Side-chain swaps in a minibinder against Rhodococcus 3-alpha-hydroxysteroid dehydrogenase

The target was 3-alpha-hydroxysteroid dehydrogenase from Rhodococcus, and the sequence used may represent one domain of the enzyme.

Target sequence: MTDHDGRSALISGGAGQVGAAIAKALSEEGFGVLIGDLLEGEGNATASKLGDRVAFQRLDVTQPESWESAIDTAESTYGHLSVLVNNAGIIEPGSVQLQRPTQFKHVLNTNLYGAWLGIHCAAKSLTTAGGGAIVRVLSGQDR

The site consisted of a helix near the start of the target chain and a strand near its end. The binder was a 78-residue miniprotein.

Starting binder sequence: SRERRERLLELARNGDIEALARALAGEGVRVEYEQDEEFAEVRFTTPSGESVTFVFAASDAPERLRPVVHVFVRAFGI

Co-folded model of the target and the binder:
């Protein structure tokens, strides 16, 4: 049975352990889930293991066109996008003096701009679905 | 465990945020819940500092708690 309840969810960072667990939970709640990640091998393997309610697509959270494509795929495959999960992120530990400018820019681009892009691109879909949810996952380093 | 997960999901289905918070406090999880007339926000924080924040319409609160708790429990193995 490949049925889902006509709601879709899109998860960034979905090839990782936390993203996969989120995909499983949403799938069990009836959503069709698209997991997005740069790690295509891991992402495809995860979607295959989780079943027909979960699909994978490569997603670069720093690129607007990548978000737009992922949203289109989630909606064409499973229905109106009702949940956006901002789970993708990187952690660059260390002081400002130890970080190179390119490392810091990379963290900002992924963790802030990428998350904002997801919300920006999904806003119309989430409001069209009669309201939706945005989930922000902050994992690891609590200082 | 599956039994603990099912109990937490039942509390979430009933919309009993105080009972959820007490149950999760036994696992070392902090639950922060705020709402106004338009939106509700819930944040779960593990002892190691991982957190999940959910923002949803306040009118949807009872219906949103079960998937939210399910996501958190699965994501962090509570």
């Amino acid at each position: 049975m490949t049925d889902h309840d006509g709601r879709s969810a899109l998860i960034s960072g979905g090839a990782g352990q936390v993203g996969a667990a989120i995909a499983k939970a949403l799938s069990e709640e009836g959503f069709g889930v698209l997991i997005g990640d740069l790690l295509e091998g891991e992402g495809n393997a995860t979607a295959s293991k989780l079943g027909d309610r979960v699909a994978f697509q490569r997603l670069d959270v720093t690129q607007p066109e990548s978000w737009e494509s992922a949203i289109d795929t989630a909606e064409s495959t499973y229905g109106h996008l009702s949940v956006l999960v901002n789970n993708a992120g990187i952690i660059e530990p260390g002081s400002v003096q130890l970080q190179r400018p390119t490392q810091f820019k990379h963290v900002l681009n992924t963790n802030l701009y990428g998350a904002w892009l997801g919300i920006h691109c999904a806003a119309k879909s989430l409001t069209t679905a009669g309201g939706g949810a945005i989930v922000r996952v902050l994992s690891g380093q609590d200082r | 465990s599956r039994e603990r997960r099912e109990r937490l999901l039942e509390l979430a289905r009933n919309g009993d945020i105080e009972a959820l918070a007490r149950a999760l406090a036994g696992e070392g999880v902090r639950v922060e819940y705020e709402q106004d007339e338009e939106f509700a926000e819930v944040r779960f924080t593990t002892p190691s500092g991982e957190s999940v924040t959910f923002v949803f319409a306040a009118s949807d609160a009872p219906e949103r708690l079960r998937p939210v708790v399910h996501v958190f429990v699965r994501a962090f193995g509570i």

The binder's third strand paired with the target strand, with backbone hydrogen bonds from S51, T53 and V55 to target L138, R136 and I134, respectively. Its third helix lay against the target helix, meeting hydrophobic target residues such as I22 and L26 and the charged K24, E28 and E29. All structures were computed, and each verdict on binding was a prediction drawn from a modeled interface, not a measurement. Each round started from the best design so far, called the incumbent, and all swaps were in the binder.

Round 1 tried R64→F in the third helix, where the arginine only grazed target G131 and G132. The swap was predicted to boost binding and was kept. The phenylalanine packed against target G132 and A133. These small residues leading into the target strand offer no charged side chain, so a flat, nonpolar ring probably suited them better than a flexible, charged arginine.

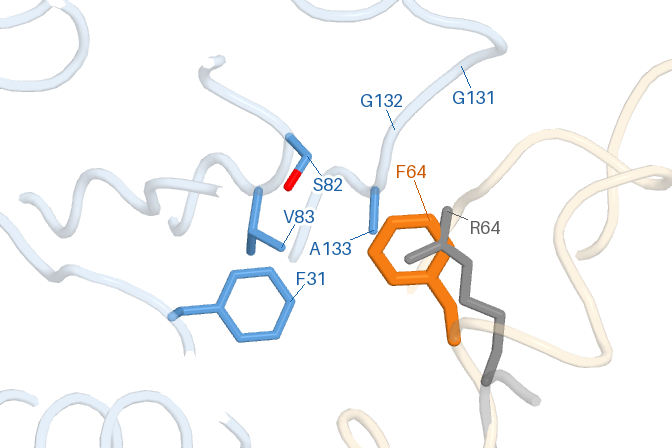
Binder R64→F near target F31, V83, G132 and A133, with the old side chain in gray, the new one in orange and target residues in blue. Dashes in these pictures mark polar contacts in a single prediction; the discussion ignores those that don't recur across predictions.

Round 2 made D60→R + E63→R in the same helix. D60 had brushed target G130, G131 and G132, while E63 had no lasting contact with the target. This variant was expected to be a stronger binder and became the incumbent. R60 rested on target G130 and hydrogen-bonded to its backbone, binder P67 picked up packing against target E29, and R63 found no steady partner. Arginine's reach toward the exposed loop backbone was a plausible cause, although neither swap was tested alone.

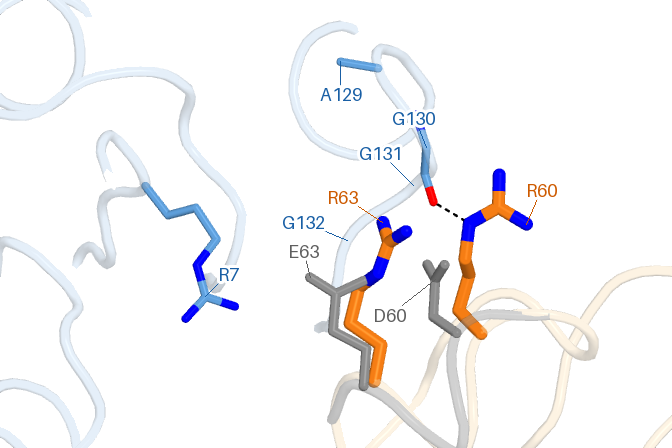
Binder D60→R + E63→R, shown with target R7 and the loop from A129 to G132.

Round 3 introduced V71→E, at a third-helix position that sat against target I22 and L26. Predicted binding diminished, and the valine stayed. The glutamate lay against target A21 and A25 instead and formed a salt bridge with K24. Contacts shifted elsewhere too: binder F64 traded target G132 for L26 and F31, and binder R60 and R66 lost packing. The new charge pair apparently did not make up for withdrawing a nonpolar side chain from the hydrophobic patch.

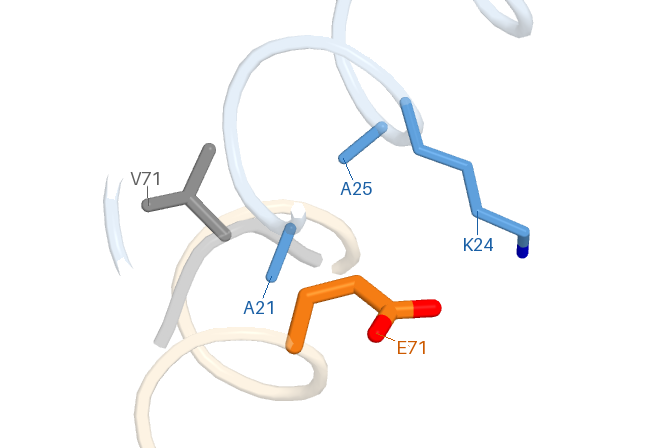
Binder V71→E with target A21, K24 and A25, the old binder laid onto the new pose.

Round 4 combined E50→Q + V71→T. E50, on the third strand, had lightly touched target L138 and S139, and V71 had covered target I22 and L26. The result was expected to be a much weaker binder and was dropped. Q50 remained marginal, near target L138 and G140, while T71 kept target I22 but lost L26. Threonine resembles valine with a hydroxyl in place of one methyl, so polarity may have been the problem, but a contribution from Q50 could not be excluded.

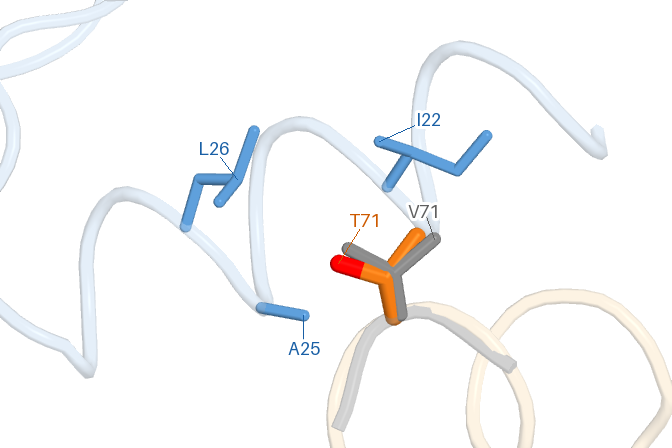
Binder V71→T beside target I22, A25 and L26.

Round 5 tested R74→W in the third helix. The arginine had stretched along target A21, K24 and A25, forming a salt bridge with E28 while sitting near the like charge of K24. The swap was predicted to diminish binding sharply, and the incumbent stood. Tryptophan retained only the packing on target K24. A bulky, neutral ring seemed a poor match for a spot flanked by charged side chains.

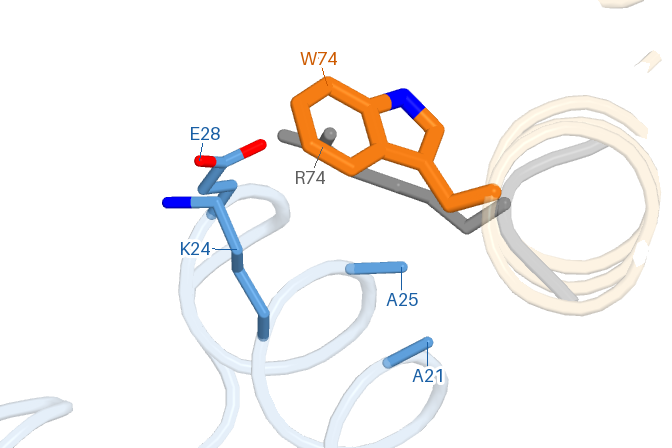
Binder R74→W with target A21, K24, A25 and E28.

Round 6 made R66→G, replacing a third-helix arginine that lay against target E29 and formed a salt bridge with it. A much weaker binder was expected, and the swap was discarded. The complex could not be modeled with confidence, so there were no new contacts to read. Glycine removed the charge pair and tends to destabilize helices, and either effect might have mattered.

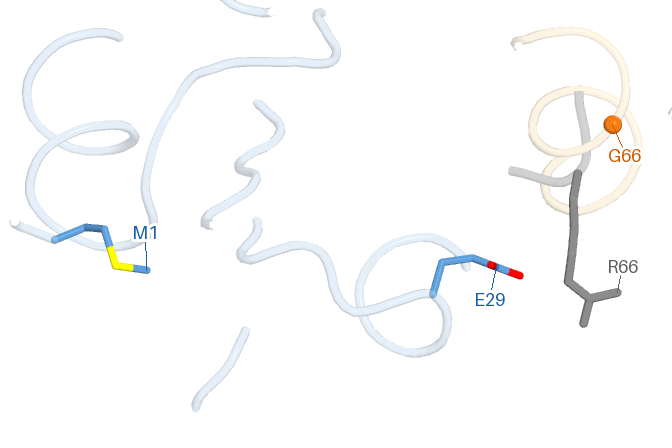
Binder R66→G with target M1 and E29.

Round 7 tried A75→Q near the end of that helix, where the alanine just reached target V18, A21 and I22. This was predicted to diminish binding greatly, so A75 remained. No reliable placement of the binder emerged. One reading was that alanine's light contact concealed a tight, nonpolar space with little room for a longer, polar side chain.

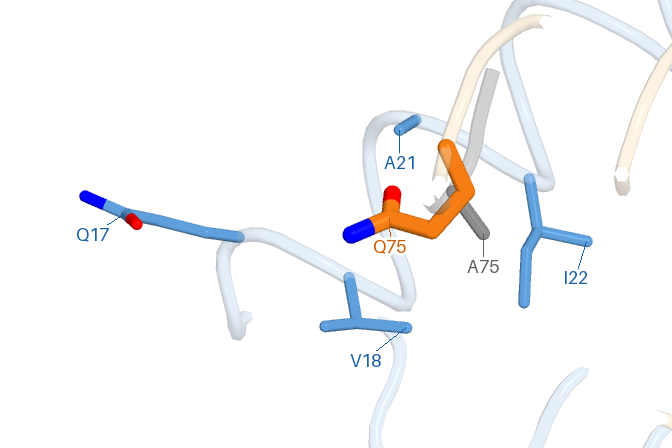
Binder A75→Q near target Q17, V18, A21 and I22.

Round 8 paired V71→I + F76→Y. V71 had rested on target I22 and L26, and F76, also in the third helix, had skimmed target V137 and L138. The pair was expected to give a weaker binder and was not kept. I71 held the same partners as valine, while Y76 made only faint contact with target V18, V137 and L138. The contacts did not explain the loss or assign it to either swap.

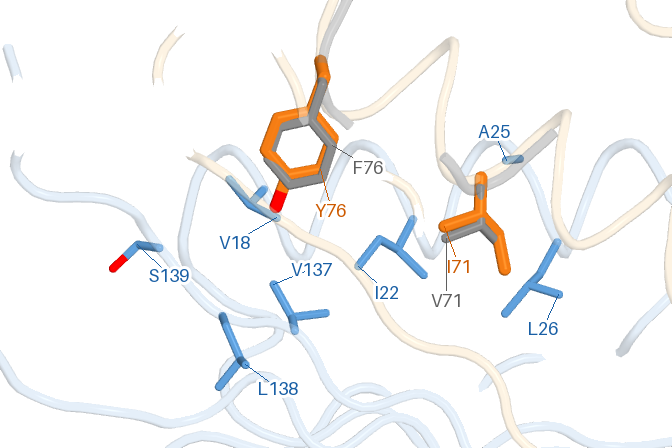
Binder V71→I + F76→Y with target V18, I22, L26, V137 and L138.

Round 9 applied R66→K + F76→L, changing the salt-bridge partner of target E29 and the ring that grazed target V137 and L138. Binding was predicted to diminish, leaving the incumbent in place. K66 preserved both the packing and the salt bridge with target E29, whereas L76 had no persistent target contact. Suspicion therefore fell on the leucine, though this round could not separate the two.

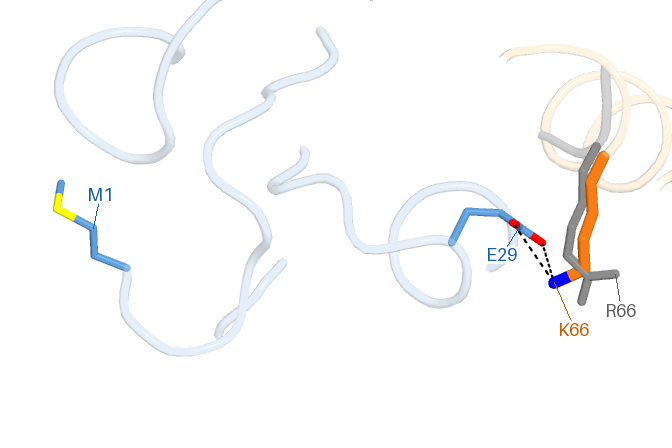
Binder R66→K beside target M1 and E29.

Round 10 took F76→L alone, again replacing the ring at the edge of target V137 and L138. It was expected to be a weaker binder and was set aside. L76 made no steady contact, although binder A75 gained packing on target I22. The leucine was thus enough to cause a loss without K66. Because the phenylalanine touched so little of the target, its value may have lain partly in supporting the binder's own fold.

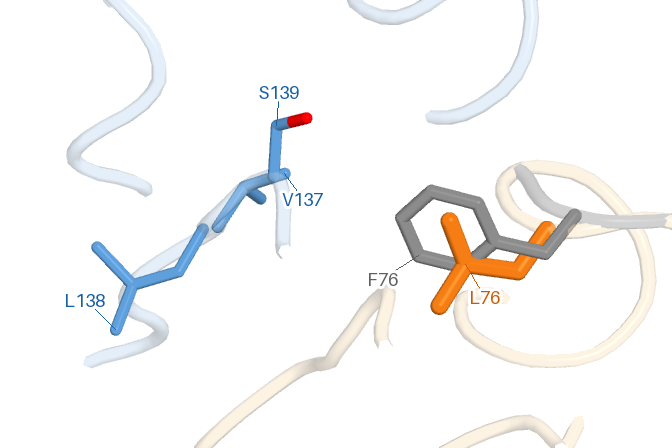
Binder F76→L with target V137, L138 and S139.

Round 11 made V55→E + R66→M. The backbone of V55 had hydrogen-bonded to target I134 in the strand pairing, and R66 had formed its salt bridge with target E29. Predicted binding diminished steeply, and neither swap was retained. The binder's position on the target was left uncertain. Methionine could not supply the charge pair, and glutamate, which favors strands less than valine does, may have unsettled the pairing. Their separate effects were unknown.

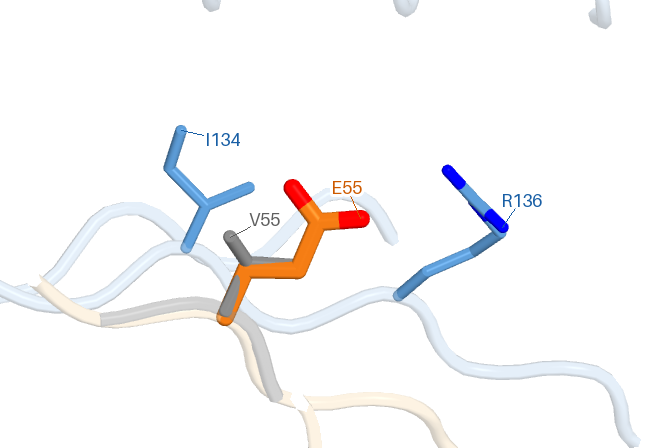
Binder V55→E with target I134 and R136, the variant laid onto the earlier design's pose.

Round 12 tested V52→I + R74→E. V52, on the third strand, had only brushed target V135, R136 and V137. R74 had lain along the target helix, paired with target E28 but close to the positive K24. Together the swaps were predicted to boost binding, and both entered the incumbent. I52 packed against target V137. E74 kept the packing on target A21, K24 and A25 and reversed the charge relationships, bridging to K24 while sitting near the negative E28. Binder R5, in the first helix, took up a salt bridge with target E28, albeit near K24, and binder R60 lost its packing on target G130. Fuller strand packing, the rearranged charge pairs or both could have accounted for the gain.

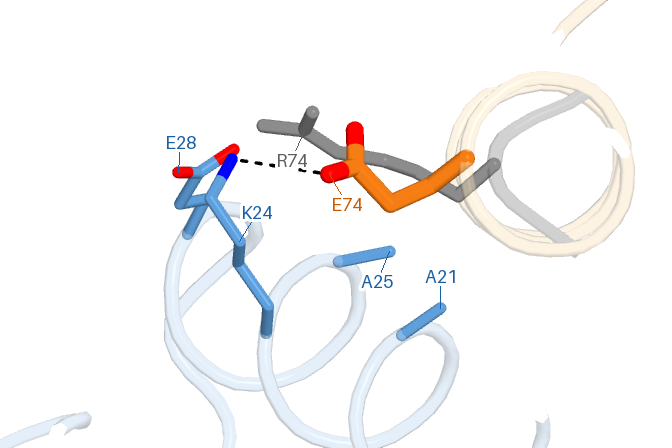
Binder R74→E beside target A21, K24, A25 and E28.

Round 13 introduced V71→S + A75→R. The valine had covered target I22 and L26, and the alanine had lightly met target V18, A21 and I22. The variant was expected to be a far weaker binder and was rejected. It yielded no trustworthy model of the complex. Both swaps put polar side chains against the nonpolar face of the target helix, a likely liability given the earlier rounds at these positions.

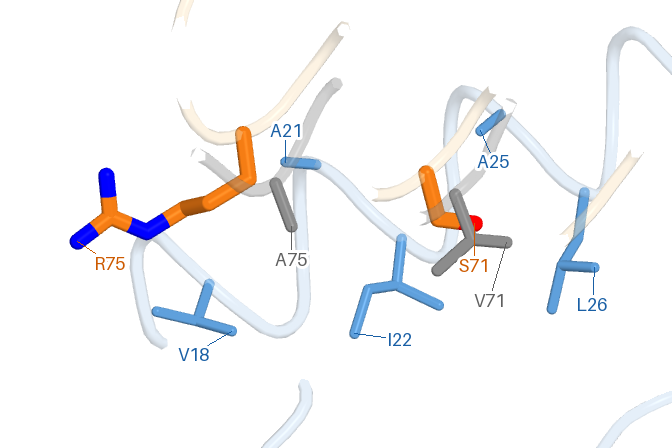
Binder V71→S + A75→R with target V18, A21, I22, A25 and L26.

Round 14 tried F76→Y by itself, in an incumbent whose F76 made only glancing contact with target S139. The added hydroxyl was predicted to diminish binding, so phenylalanine stayed. Y76 grazed target V18, V137 and L138, and binder I52 gained packing on target V135. These contacts gave no clear reason for the decline, though a polar group may have been unwelcome among such hydrophobic neighbors.

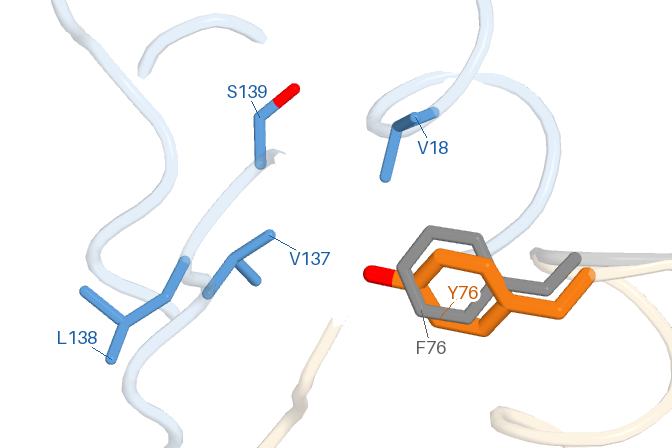
Binder F76→Y near target V18, V137, L138 and S139.

Round 15 made F54→A in the third strand, where the ring had packed against target V135. The variant was expected to be a much stronger binder and became the incumbent. A54 made only slight contact with target I134 and V135, but binder F64 gained packing on target V83. Strand pairing relies on backbone atoms and need not depend on a large side chain. Removing the ring may have relieved crowding and let the neighboring surfaces settle together.

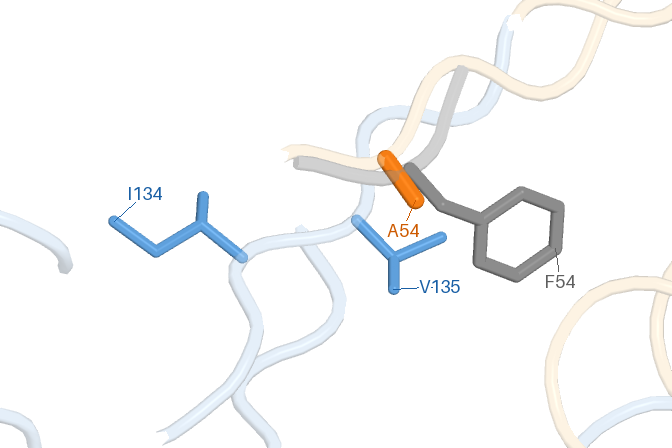
Binder F54→A with target I134 and V135.

Round 16 combined E50→F + H70→F. E50 had by now been resting on target S139. H70, in the third helix, had packed against target A25, E28 and E29 and hydrogen-bonded to both glutamates. The combination was predicted to diminish binding greatly and was dropped. F50 reached target V18 and V137, while F70 kept histidine's packing partners but lost the hydrogen bonds. Covering two carboxylates with a ring that could not donate to them was a likely cost, although F50 might have shared the blame.

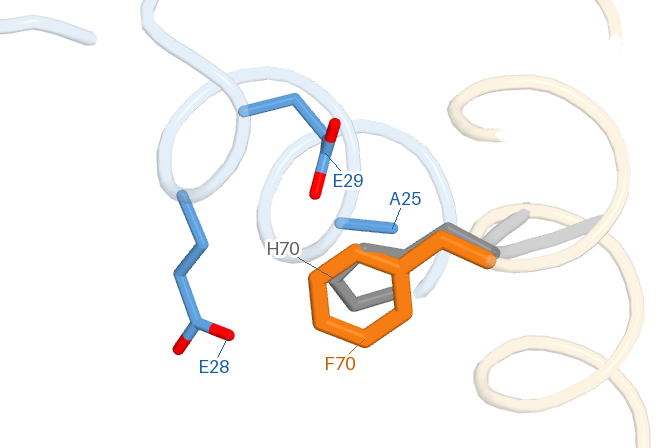
Binder H70→F beside target A25, E28 and E29.

Round 17 tested E74→H + F76→Q. E74 had lain on target A21 and A25, with a salt bridge to K24 and the like charge of E28 nearby, and F76 had packed against target S139. A weaker binder was expected, and the incumbent held. H74 touched target A21, K24 and A25 without the salt bridge, and Q76 had no stable target contact. Binder R5 no longer sat close to target K24. The missing charge pair, the missing phenyl ring or both probably outweighed any relief from repulsion.

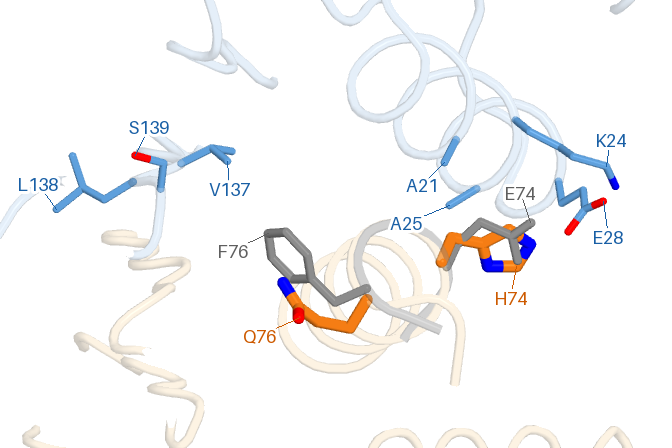
Binder E74→H + F76→Q with target A21, K24, A25, E28 and V137 to S139.

The best design overall was the one from round 15, carrying V52→I + F54→A + D60→R + E63→R + R64→F + R74→E. It was expected to be a much stronger binder than the starting design, and its interface was modeled with confidence.

Final binder sequence: SRERRERLLELARNGDIEALARALAGEGVRVEYEQDEEFAEVRFTTPSGESITAVFAASRAPRFLRPVVHVFVEAFGI

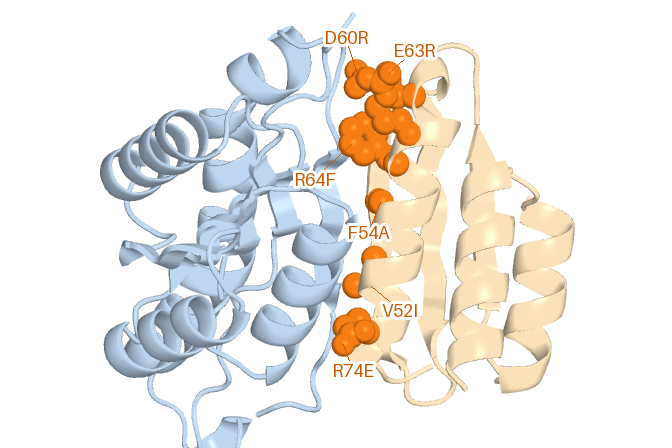
The whole final complex, with the target in pale blue, the binder in pale orange and the side chains that differ from the start as orange spheres.

The predictions favored a binder that paired one strand with the target's strand and laid a helix along the target's helix. Binder positions 51, 53 and 55 carried the backbone hydrogen bonds. Between them, a small alanine at 54 was much preferred to phenylalanine, and isoleucine at 52 reached target V137. Phenylalanine at binder 64 covered target V83, G132 and A133, and arginine at binder 60 bonded to the backbone of target A129 and G130. Of the retained swaps, only those at 54 and 64 were shown to help on their own.

Along the target helix, the predictions favored compact nonpolar binder residues, V71 and A75, facing the patch around target I22, with binder P67 against target E29 and F31. The charged part called for polar partners: a positive side chain at binder 66 for target E29, a hydrogen-bonding histidine at binder 70 for target E28 and E29, and a charged residue at binder 74, where the best design used glutamate to pair with target K24. The changes to avoid were polar side chains at binder 71 or 75, uncharged ones at 66 or 74, and the tested replacements of F76, light as its contact was. Glutamate at 55 and phenylalanine at 50 or 70 also looked unfavorable, though that evidence came only from paired swaps.